# Variants of an antibody Fv against a DUF2789 domain-containing protein

The target, a DUF2789 domain-containing protein, is represented by this sequence: MDTTPVDLSHLFEQLGLEGQPNAIAQFMATHKLTSQIHFIEAPFWTQAQKSFLTEALEADAQWTELIEQLDTQLRKP

The starting Fv has this sequence: VH: QVQLVQSGAEVKKPGASVKVSCKAFGYTSTLRGVHWVRQAPGQGLEWVGWIVTSDGHTRYAQKFQGRVTMTRDTSISTAYMELSRLRSDDTAVYYCARLGKLGPDIRISWGQGTMVTVSS VL: DIQMTQSPSSVSASVGDRVTIACQASQYVDNSLNWYQQRPGKAPQLLIYAATNLQSGVPSRFSGSGSGTDFTLTINSLQPEDFATYYCQQRMYFPYTFGGGTKLEIK

Here is the predicted structure of the unmutated complex.
Amino acid sequence: MDTTPVDLSHLFEQLGLEGQPNAIAQFMATHKLTSQIHFIEAPFWTQAQKSFLTEALEADAQWTELIEQLDTQLRKP
Amino acid sequence: QVQLVQSGAEVKKPGASVKVSCKAFGYTSTLRGVHWVRQAPGQGLEWVGWIVTSDGHTRYAQKFQGRVTMTRDTSISTAYMELSRLRSDDTAVYYCARLGKLGPDIRISWGQGTMVTVSS
Amino acid sequence: DIQMTQSPSSVSASVGDRVTIACQASQYVDNSLNWYQQRPGKAPQLLIYAATNLQSGVPSRFSGSGSGTDFTLTINSLQPEDFATYYCQQRMYFPYTFGGGTKLEIK
């Protein structure tokens, strides 16, 4: 079992996305959520990404904290 | 290792409601995403729904939409499933489970099951 | 909803036998498939996750194969404790549907 600490770059790579800081920033700038849509329900996730995120939400605090961080960023103007 | 302990067996009449609890104990005792799965006597497993315990987001199988409500109380590490307008074909063992496999401290675990019997 | 079809629905076998259990999804689910073992009167337990990966503590006589829509659980050299019911489950699309189960009985 992998015990390496996870970070936001690691989360993006698990989603099949580029994990460099500028790629993450670009993703956040172009993918926004309204207050009414739950993070997991966002239309821009693929089914594989939703499946991973569902499992990650069941994981320990490391994944949950990162998902909440990303969720917060995706709701900023 | 997380242990899930469910409330005791229930006997109900058709039309009533039942609320089953699922409490987490053990290493972290934090209850995160929880699935509910039922099994009628002699039958297979049927997914009922899922709740994200941090914010209460739910997804239900369409068959149960409008009759099932899943909630949680994070202060006591407990998830709940309430099923209303019970029918005899709701007779089943209801399990709560953590079914995700990610993370170093997370193990898939199932509660012991709660038998709900619906009879006239 | 994705239909998960297991075959056979039951199988009779002896200690030492090799058994295969098939699971077919009605739609593509990549490798998002788990296998569970359920002994009578007990909750299910995970055997295989992501189609091919053994859960910690599961004996190496269990193996999973397949991807996409067709999946197989194989049990080599059956032991007395392996007589149980086995379920597949897809985890790609809500609802996360299970197969109908395969009851493995001692001959």
């Amino acid at each position: 079992m992998d015990t390496t600490p996870v970070d936001l770059s690691h989360l993006f790579e698990q989603l099949g996305l580029e994990g460099q800081p500028n790629a993450i920033a670009q993703f956040m700038a172009t993918h926004k959520l309204t207050s009414q849509i739950h993070f997991i329900e966002a239309p821009f996730w693929t089914q594989a990404q939703k499946s991973f995120l569902t499992e990650a939400l069941e994981a320990d605090a490391q994944w949950t904290e990162l998902i909440e961080q990303l969720d917060t960023q995706l709701r900023k103007p | 290792q997380v242990q899930l302990v469910q409330s005791g067996a229930e006997v109900k009449k058709p039309g009533a409601s039942v609320k089953v609890s699922c409490k987490a104990f053990g290493y972290t005792s934090t209850l995160r995403g929880v699935h509910w799965v039922r099994q009628a006597p002699g039958q297979g497993l049927e997914w009922v729904g899922w709740i994200v315990t941090s914010d209460g987001h739910t997804r239900y199988a369409q068959k149960f939409q409008g009759r099932v409500t899943m909630t949680r109380d994070t202060s006591i590490s407990t998830a709940y499933m309430e099923l209303s307008r019970l029918r005899s074909d709701d007779t089943a063992v209801y399990y709560c489970a953590r079914l995700g496999k990610l993370g170093p401290d997370i193990r898939i675990s199932w509660g012991q099951g709660t038998m709900v019997t619906v009879s006239s | 909803d994705i239909q998960m079809t297991q075959s056979p629905s039951s199988v009779s076998a002896s200690v030492g036998d090799r058994v295969t259990i098939a699971c077919q999804a009605s739609q593509y689910v990549d490798n998002s498939l788990n296998w569970y073992q359920q002994r009578p009167g007990k909750a299910p337990q995970l055997l295989i996750y992501a189609a091919t990966n053994l859960q910690s503590g599961v004996p190496s006589r269990f193996s999973g194969s397949g991807s996409g829509t067709d999946f197989t659980l194989t049990i080599n050299s059956l032991q007395p404790e392996d007589f149980a019911t086995y379920y597949c489950q897809q985890r790609m699309y809500f609802p996360y549907t299970f197969g109908g189960g395969t009851k493995l009985e001692i001959k």

Numbering is sequential along each chain. H: and L: mark the binder's heavy and light chains, and target residues carry no prefix. All structures and outcomes here are computed predictions, unverified by measurement.

The site is largely helical. In the starting design, CDR-H2 meets His38 and Glu41, CDR-L3 lies along the stretch from Gln47 to Glu55, and all three heavy-chain CDRs join L:Arg91 around Glu58. Each variant is made from, and compared with, the best design so far, called the baseline.

(1) H:Gly100 to Arg changes a CDR-H3 residue whose backbone hydrogen-bonds to Glu58. The variant is predicted to bind worse than the baseline and is set aside. Its position on the target is too uncertain to assign contacts. Arginine may be hard to accommodate in the interface as it stands.

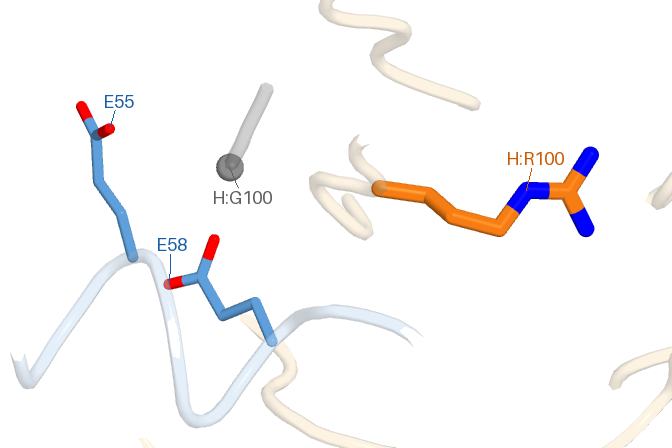
H:Gly100 to Arg, overlaid on the baseline pose near Glu55 and Glu58, with the old residue gray, the new one orange and target residues blue. The close-ups each come from a single predicted structure, whose polar contacts are dashed; a bond that most other predictions lack is treated as absent in the text.

(2) H:Asp55 to Phe replaces a CDR-H2 side chain that hydrogen-bonds to His38. The computed consequence is weakened binding, and the baseline stands. No reliable pose emerges, but a phenyl ring cannot supply that hydrogen bond, which may explain the loss.

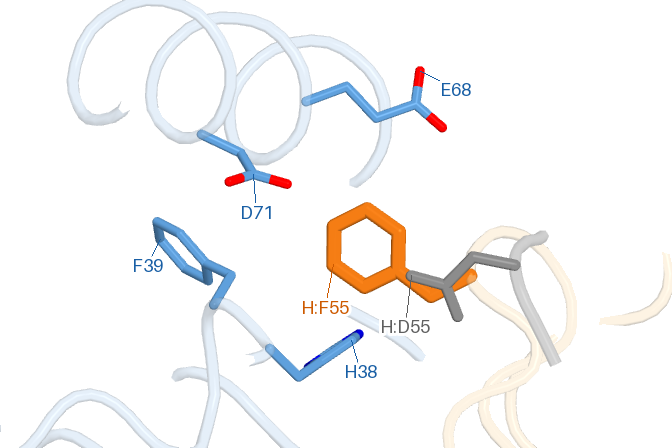
H:Asp55 to Phe, overlaid on the baseline pose near His38, Phe39, Glu68 and Asp71.

(3) H:Arg59 to Glu reverses the charge of a CDR-H2 residue that rests against Glu41 in a salt bridge. Calculations indicate that this disfavors complex formation, so arginine stays. The variant cannot be placed with confidence, though repulsion between the carboxylates is a likely cause.

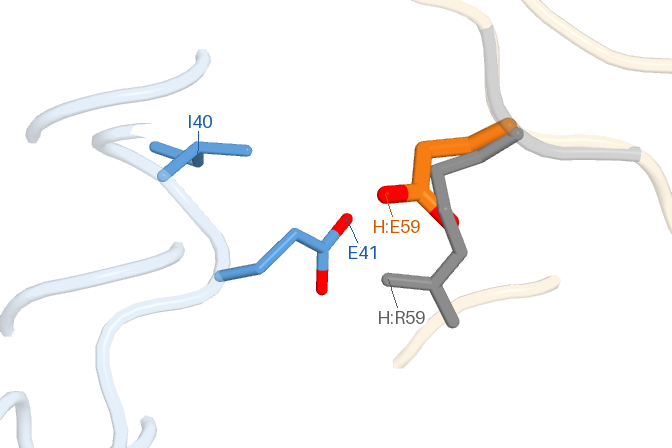
H:Arg59 to Glu, overlaid on the baseline pose near Ile40 and Glu41.

(4) H:Pro104 to Asp alters a CDR-H3 residue that only grazes Met1 and Asp2. The predicted outcome is no real change in binding, and proline is retained. Aspartate lies against Met1, but contact with the target's N-terminus seems to contribute little.

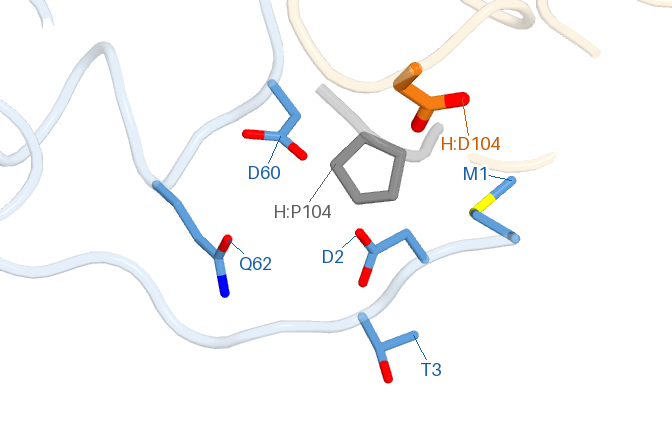
H:Pro104 to Asp, with Met1, Asp2, Thr3, Asp60 and Gln62.

(5) H:Arg107 to Leu removes a CDR-H3 charge that has no persistent target contact. It is expected to make little difference to binding and is not adopted. Leucine likewise finds no steady partner. H:Leu99 gains packing against Glu55, Glu58 and Ala59, while H:Gly100 loses its bond to Glu58 and H:Leu102 leaves Phe52, so gains and losses may cancel.

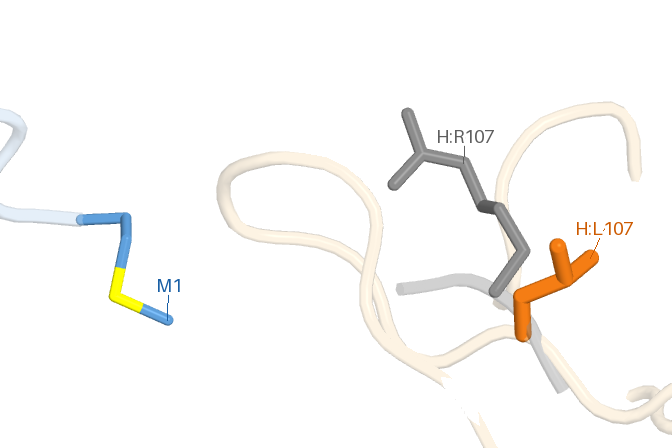
H:Arg107 to Leu, with Met1.

(6) H:Val52 to Leu lengthens a CDR-H2 side chain that scarcely reaches Leu57. This variant is predicted to hold the target far better and becomes the baseline. Leucine now packs against Leu57. Its extra reach probably closes a gap and buries nonpolar surface.

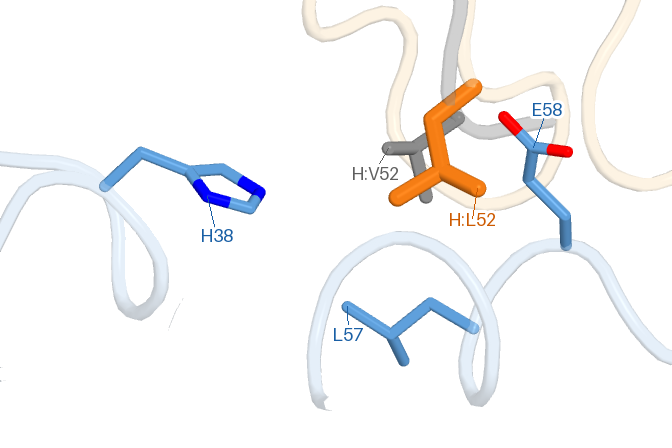
H:Val52 to Leu, with His38, Leu57 and Glu58.

(7) L:Tyr96 to Leu replaces a CDR-L3 ring that lightly touches Thr54 in this baseline. The modelled consequence is weaker binding, so tyrosine stays. Leucine makes no lasting target contact, and packing is lost between H:His35 and Glu58 and between L:Met92 and Gln47. The ring may serve mainly to position its neighbors.

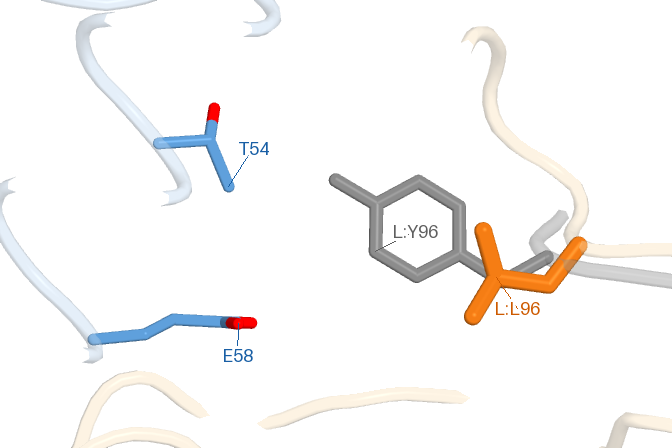
L:Tyr96 to Leu, with Thr54 and Glu58.

(8) L:Arg91 to Tyr changes a CDR-L3 residue that lies against Glu55, forms salt bridges with Glu55 and Glu58, and hydrogen-bonds to Ser51 through its backbone. The calculations find complex formation less favorable, and the change is dropped. Tyrosine keeps only the Glu55 packing, and H:His35 no longer packs against Glu58. A neutral ring appears to be a poor substitute for a cation beside these acids.

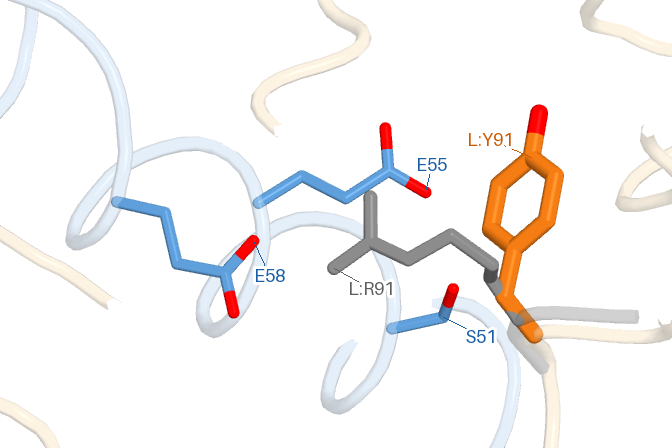
L:Arg91 to Tyr, with Ser51, Glu55 and Glu58.

(9) H:Gly100 to Arg is now made alongside H:Leu52, where the glycine backbone still bonds to Glu58. The outcome is a predicted gain in binding, and the variant becomes the baseline. The pose shifts, and arginine itself only brushes Ala59. H:Leu52 gains packing against Glu58 and H:Leu99 against Ala59, while H:Lys101 forms a backbone-to-backbone hydrogen bond with Ala59. These contacts apparently outweigh the loss of the glycine's bond and of the L:Arg91 salt bridge to Glu55. Only H:Leu52 distinguishes this design from variant 1, so the effect of arginine depends on that residue.

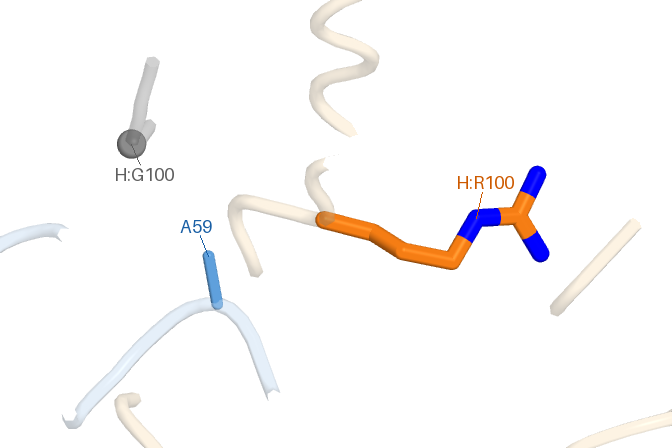
H:Gly100 to Arg near Ala59, with the previous binder overlaid on the new pose.

(10) H:Ile106 to His alters a CDR-H3 residue now in marginal contact with Glu55. Binding is expected to stay about the same, and isoleucine remains. Histidine also just skims Glu55, although H:Leu99 gains packing there. The position seems too peripheral for this exchange to matter.

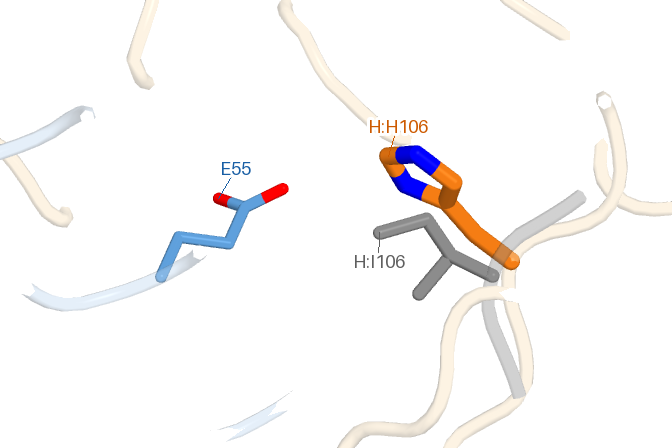
H:Ile106 to His, with Glu55.

(11) H:Asp55 to Tyr replaces the hydrogen-bond partner of His38 with a phenol. The resulting binder is predicted to attach far more weakly and is discarded. Tyrosine lies against His38 and Leu57 and hydrogen-bonds to Glu68, while H:Arg32 gains a bond to Thr64. The added contacts do not explain the result. Taken with variant 2, it suggests that the bond to His38, or aspartate's small size or charge, matters more than aromatic packing.

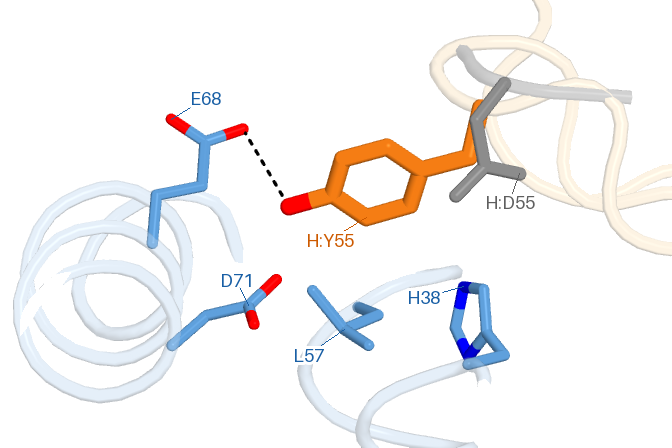
H:Asp55 to Tyr, with His38, Leu57, Glu68 and Asp71.

(12) L:Met92 to Gln puts an amide where CDR-L3 packs against Gln47 and Ala48. The predicted consequence is weakened binding, and the baseline is unchanged. Glutamine makes only glancing contact with Gln47, Ala48 and Ser51, though H:Arg32 again bonds to Thr64. This patch of helix probably prefers a less polar packing surface.

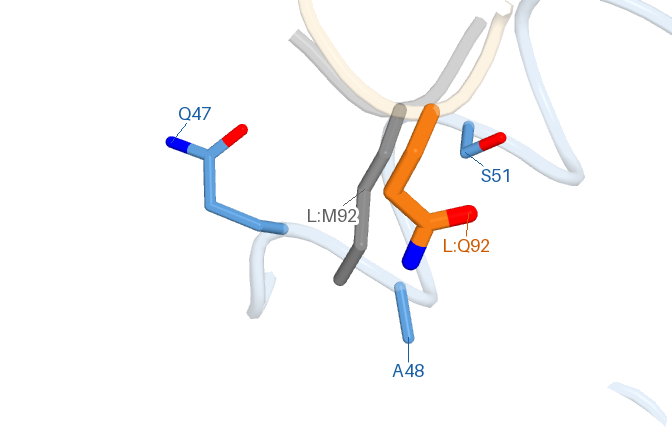
L:Met92 to Gln, with Gln47, Ala48 and Ser51.

(13) H:His57 to Ser shortens a CDR-H2 residue that sits against His38, Ile40 and Glu41 and hydrogen-bonds to Glu41. Calculations indicate that this strongly disfavors the complex, so histidine stays. No dependable pose is obtained, but serine is presumably too small to reproduce the ring's combined packing and hydrogen bonding.

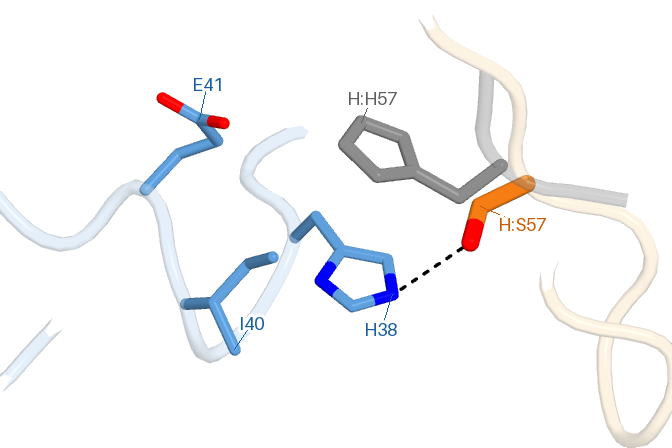
H:His57 to Ser, with His38, Ile40 and Glu41.

(14) L:Tyr93 to His exchanges the CDR-L3 ring that rests on Gln47. The computed outcome is essentially unchanged binding, and tyrosine is kept. Histidine preserves the contact, and H:Arg32 gains packing against Ala61. Either ring seems to provide enough surface for Gln47.

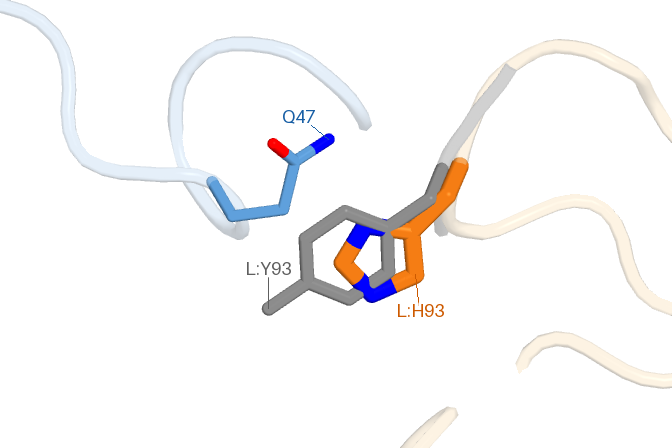
L:Tyr93 to His, with Gln47.

(15) L:Arg91 to Ser changes a residue that now has a salt bridge to Glu58 and a backbone hydrogen bond to Ser51. It is expected to impair binding severely and is not carried forward. Serine keeps the backbone bond but loses the salt bridge, and new H:Arg32 contacts with Ala61 and Thr64 do not compensate. As in variant 8, the missing positive charge is the likely cause.

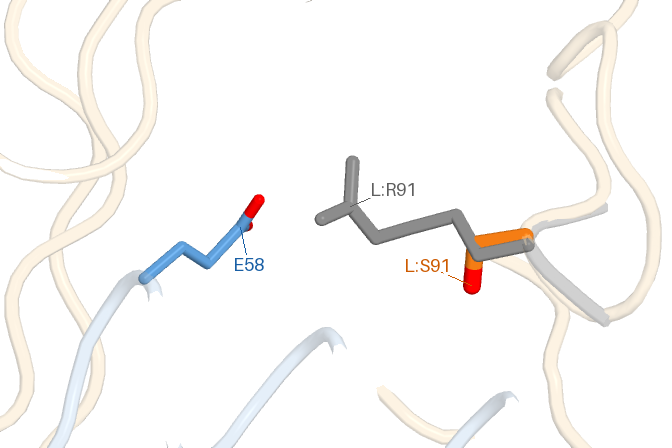
L:Arg91 to Ser, with Glu58.

(16) L:Phe94 to Leu replaces a CDR-L3 ring lying against Thr54. The modelled variant binds less well than the baseline, which stands. Leucine has no stable target contact, although H:Arg32 gains its bond to Thr64. The smaller side chain probably cannot span the distance to Thr54.

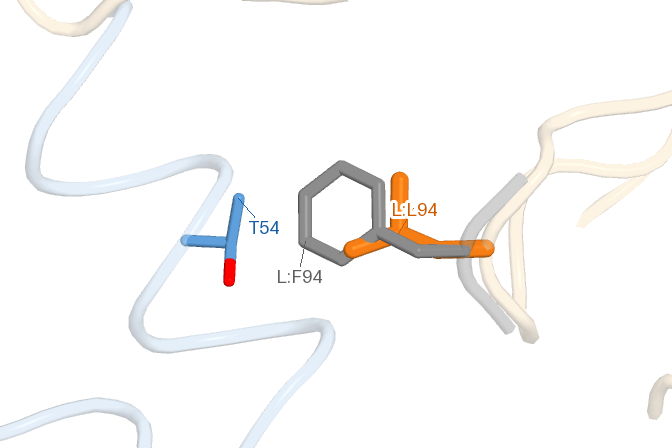
L:Phe94 to Leu, with Thr54.

(17) L:Met92 to Tyr places a ring where methionine meets Gln47 and Ala48. The predicted consequence is strengthened binding, and the variant becomes the baseline. Tyrosine covers Gln47, Ala48 and Ser51, hydrogen-bonding through its backbone to Gln47 and through its side chain to the Ala48 backbone. L:Arg91 loses its bond to Ser51. H:Arg32 bonds to Thr64, but also does so in several poorer variants, so the ring's fit against the helix is the likelier explanation.

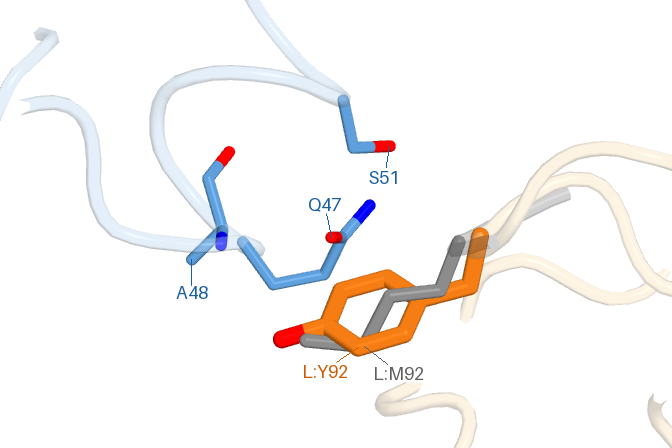
L:Met92 to Tyr, with Gln47, Ala48 and Ser51.

The best design overall is variant 17, which combines H:Val52 to Leu, H:Gly100 to Arg and L:Met92 to Tyr. It is predicted to bind far better than the starting Fv, and its interface is modelled with confidence.

Its sequence is: VH: QVQLVQSGAEVKKPGASVKVSCKAFGYTSTLRGVHWVRQAPGQGLEWVGWILTSDGHTRYAQKFQGRVTMTRDTSISTAYMELSRLRSDDTAVYYCARLRKLGPDIRISWGQGTMVTVSS VL: DIQMTQSPSSVSASVGDRVTIACQASQYVDNSLNWYQQRPGKAPQLLIYAATNLQSGVPSRFSGSGSGTDFTLTINSLQPEDFATYYCQQRYYFPYTFGGGTKLEIK

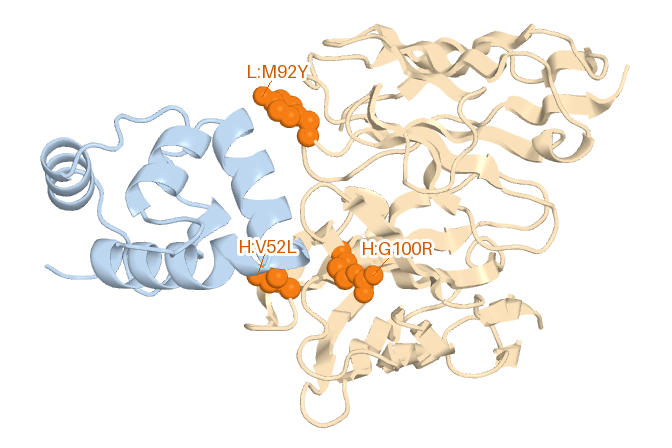
The final complex, with the target pale blue, the binder pale orange and the side chains that differ from the start as orange spheres.

The predictions favor a binder that gives the target's glutamates charged and polar partners. Glu58 takes a salt bridge from L:Arg91 and hydrogen bonds from H:His35 and H:Trp50, although only the arginine is varied here. Glu41 calls for a cation at H:59 and a hydrogen-bonding ring at H:57, and nearby His38 pairs with aspartate at H:55.

Around these anchors, the predictions favor side chains large enough to reach the helical surface: leucine at H:52 for Leu57, tyrosine at L:92 for Gln47, Ala48 and Ser51, and aromatic rings at L:94 and L:96 near Thr54. Arginine at H:100 is favored with leucine at H:52 and disfavored with valine there. The changes tried at H:104, H:106, H:107 and L:93 are tolerated without clear benefit. The changes to avoid, on this computed evidence, are loss of positive charge at L:91, charge reversal at H:59, aromatic bulk at H:55, glutamine at L:92, and smaller side chains in place of the rings at H:57, L:94 and L:96.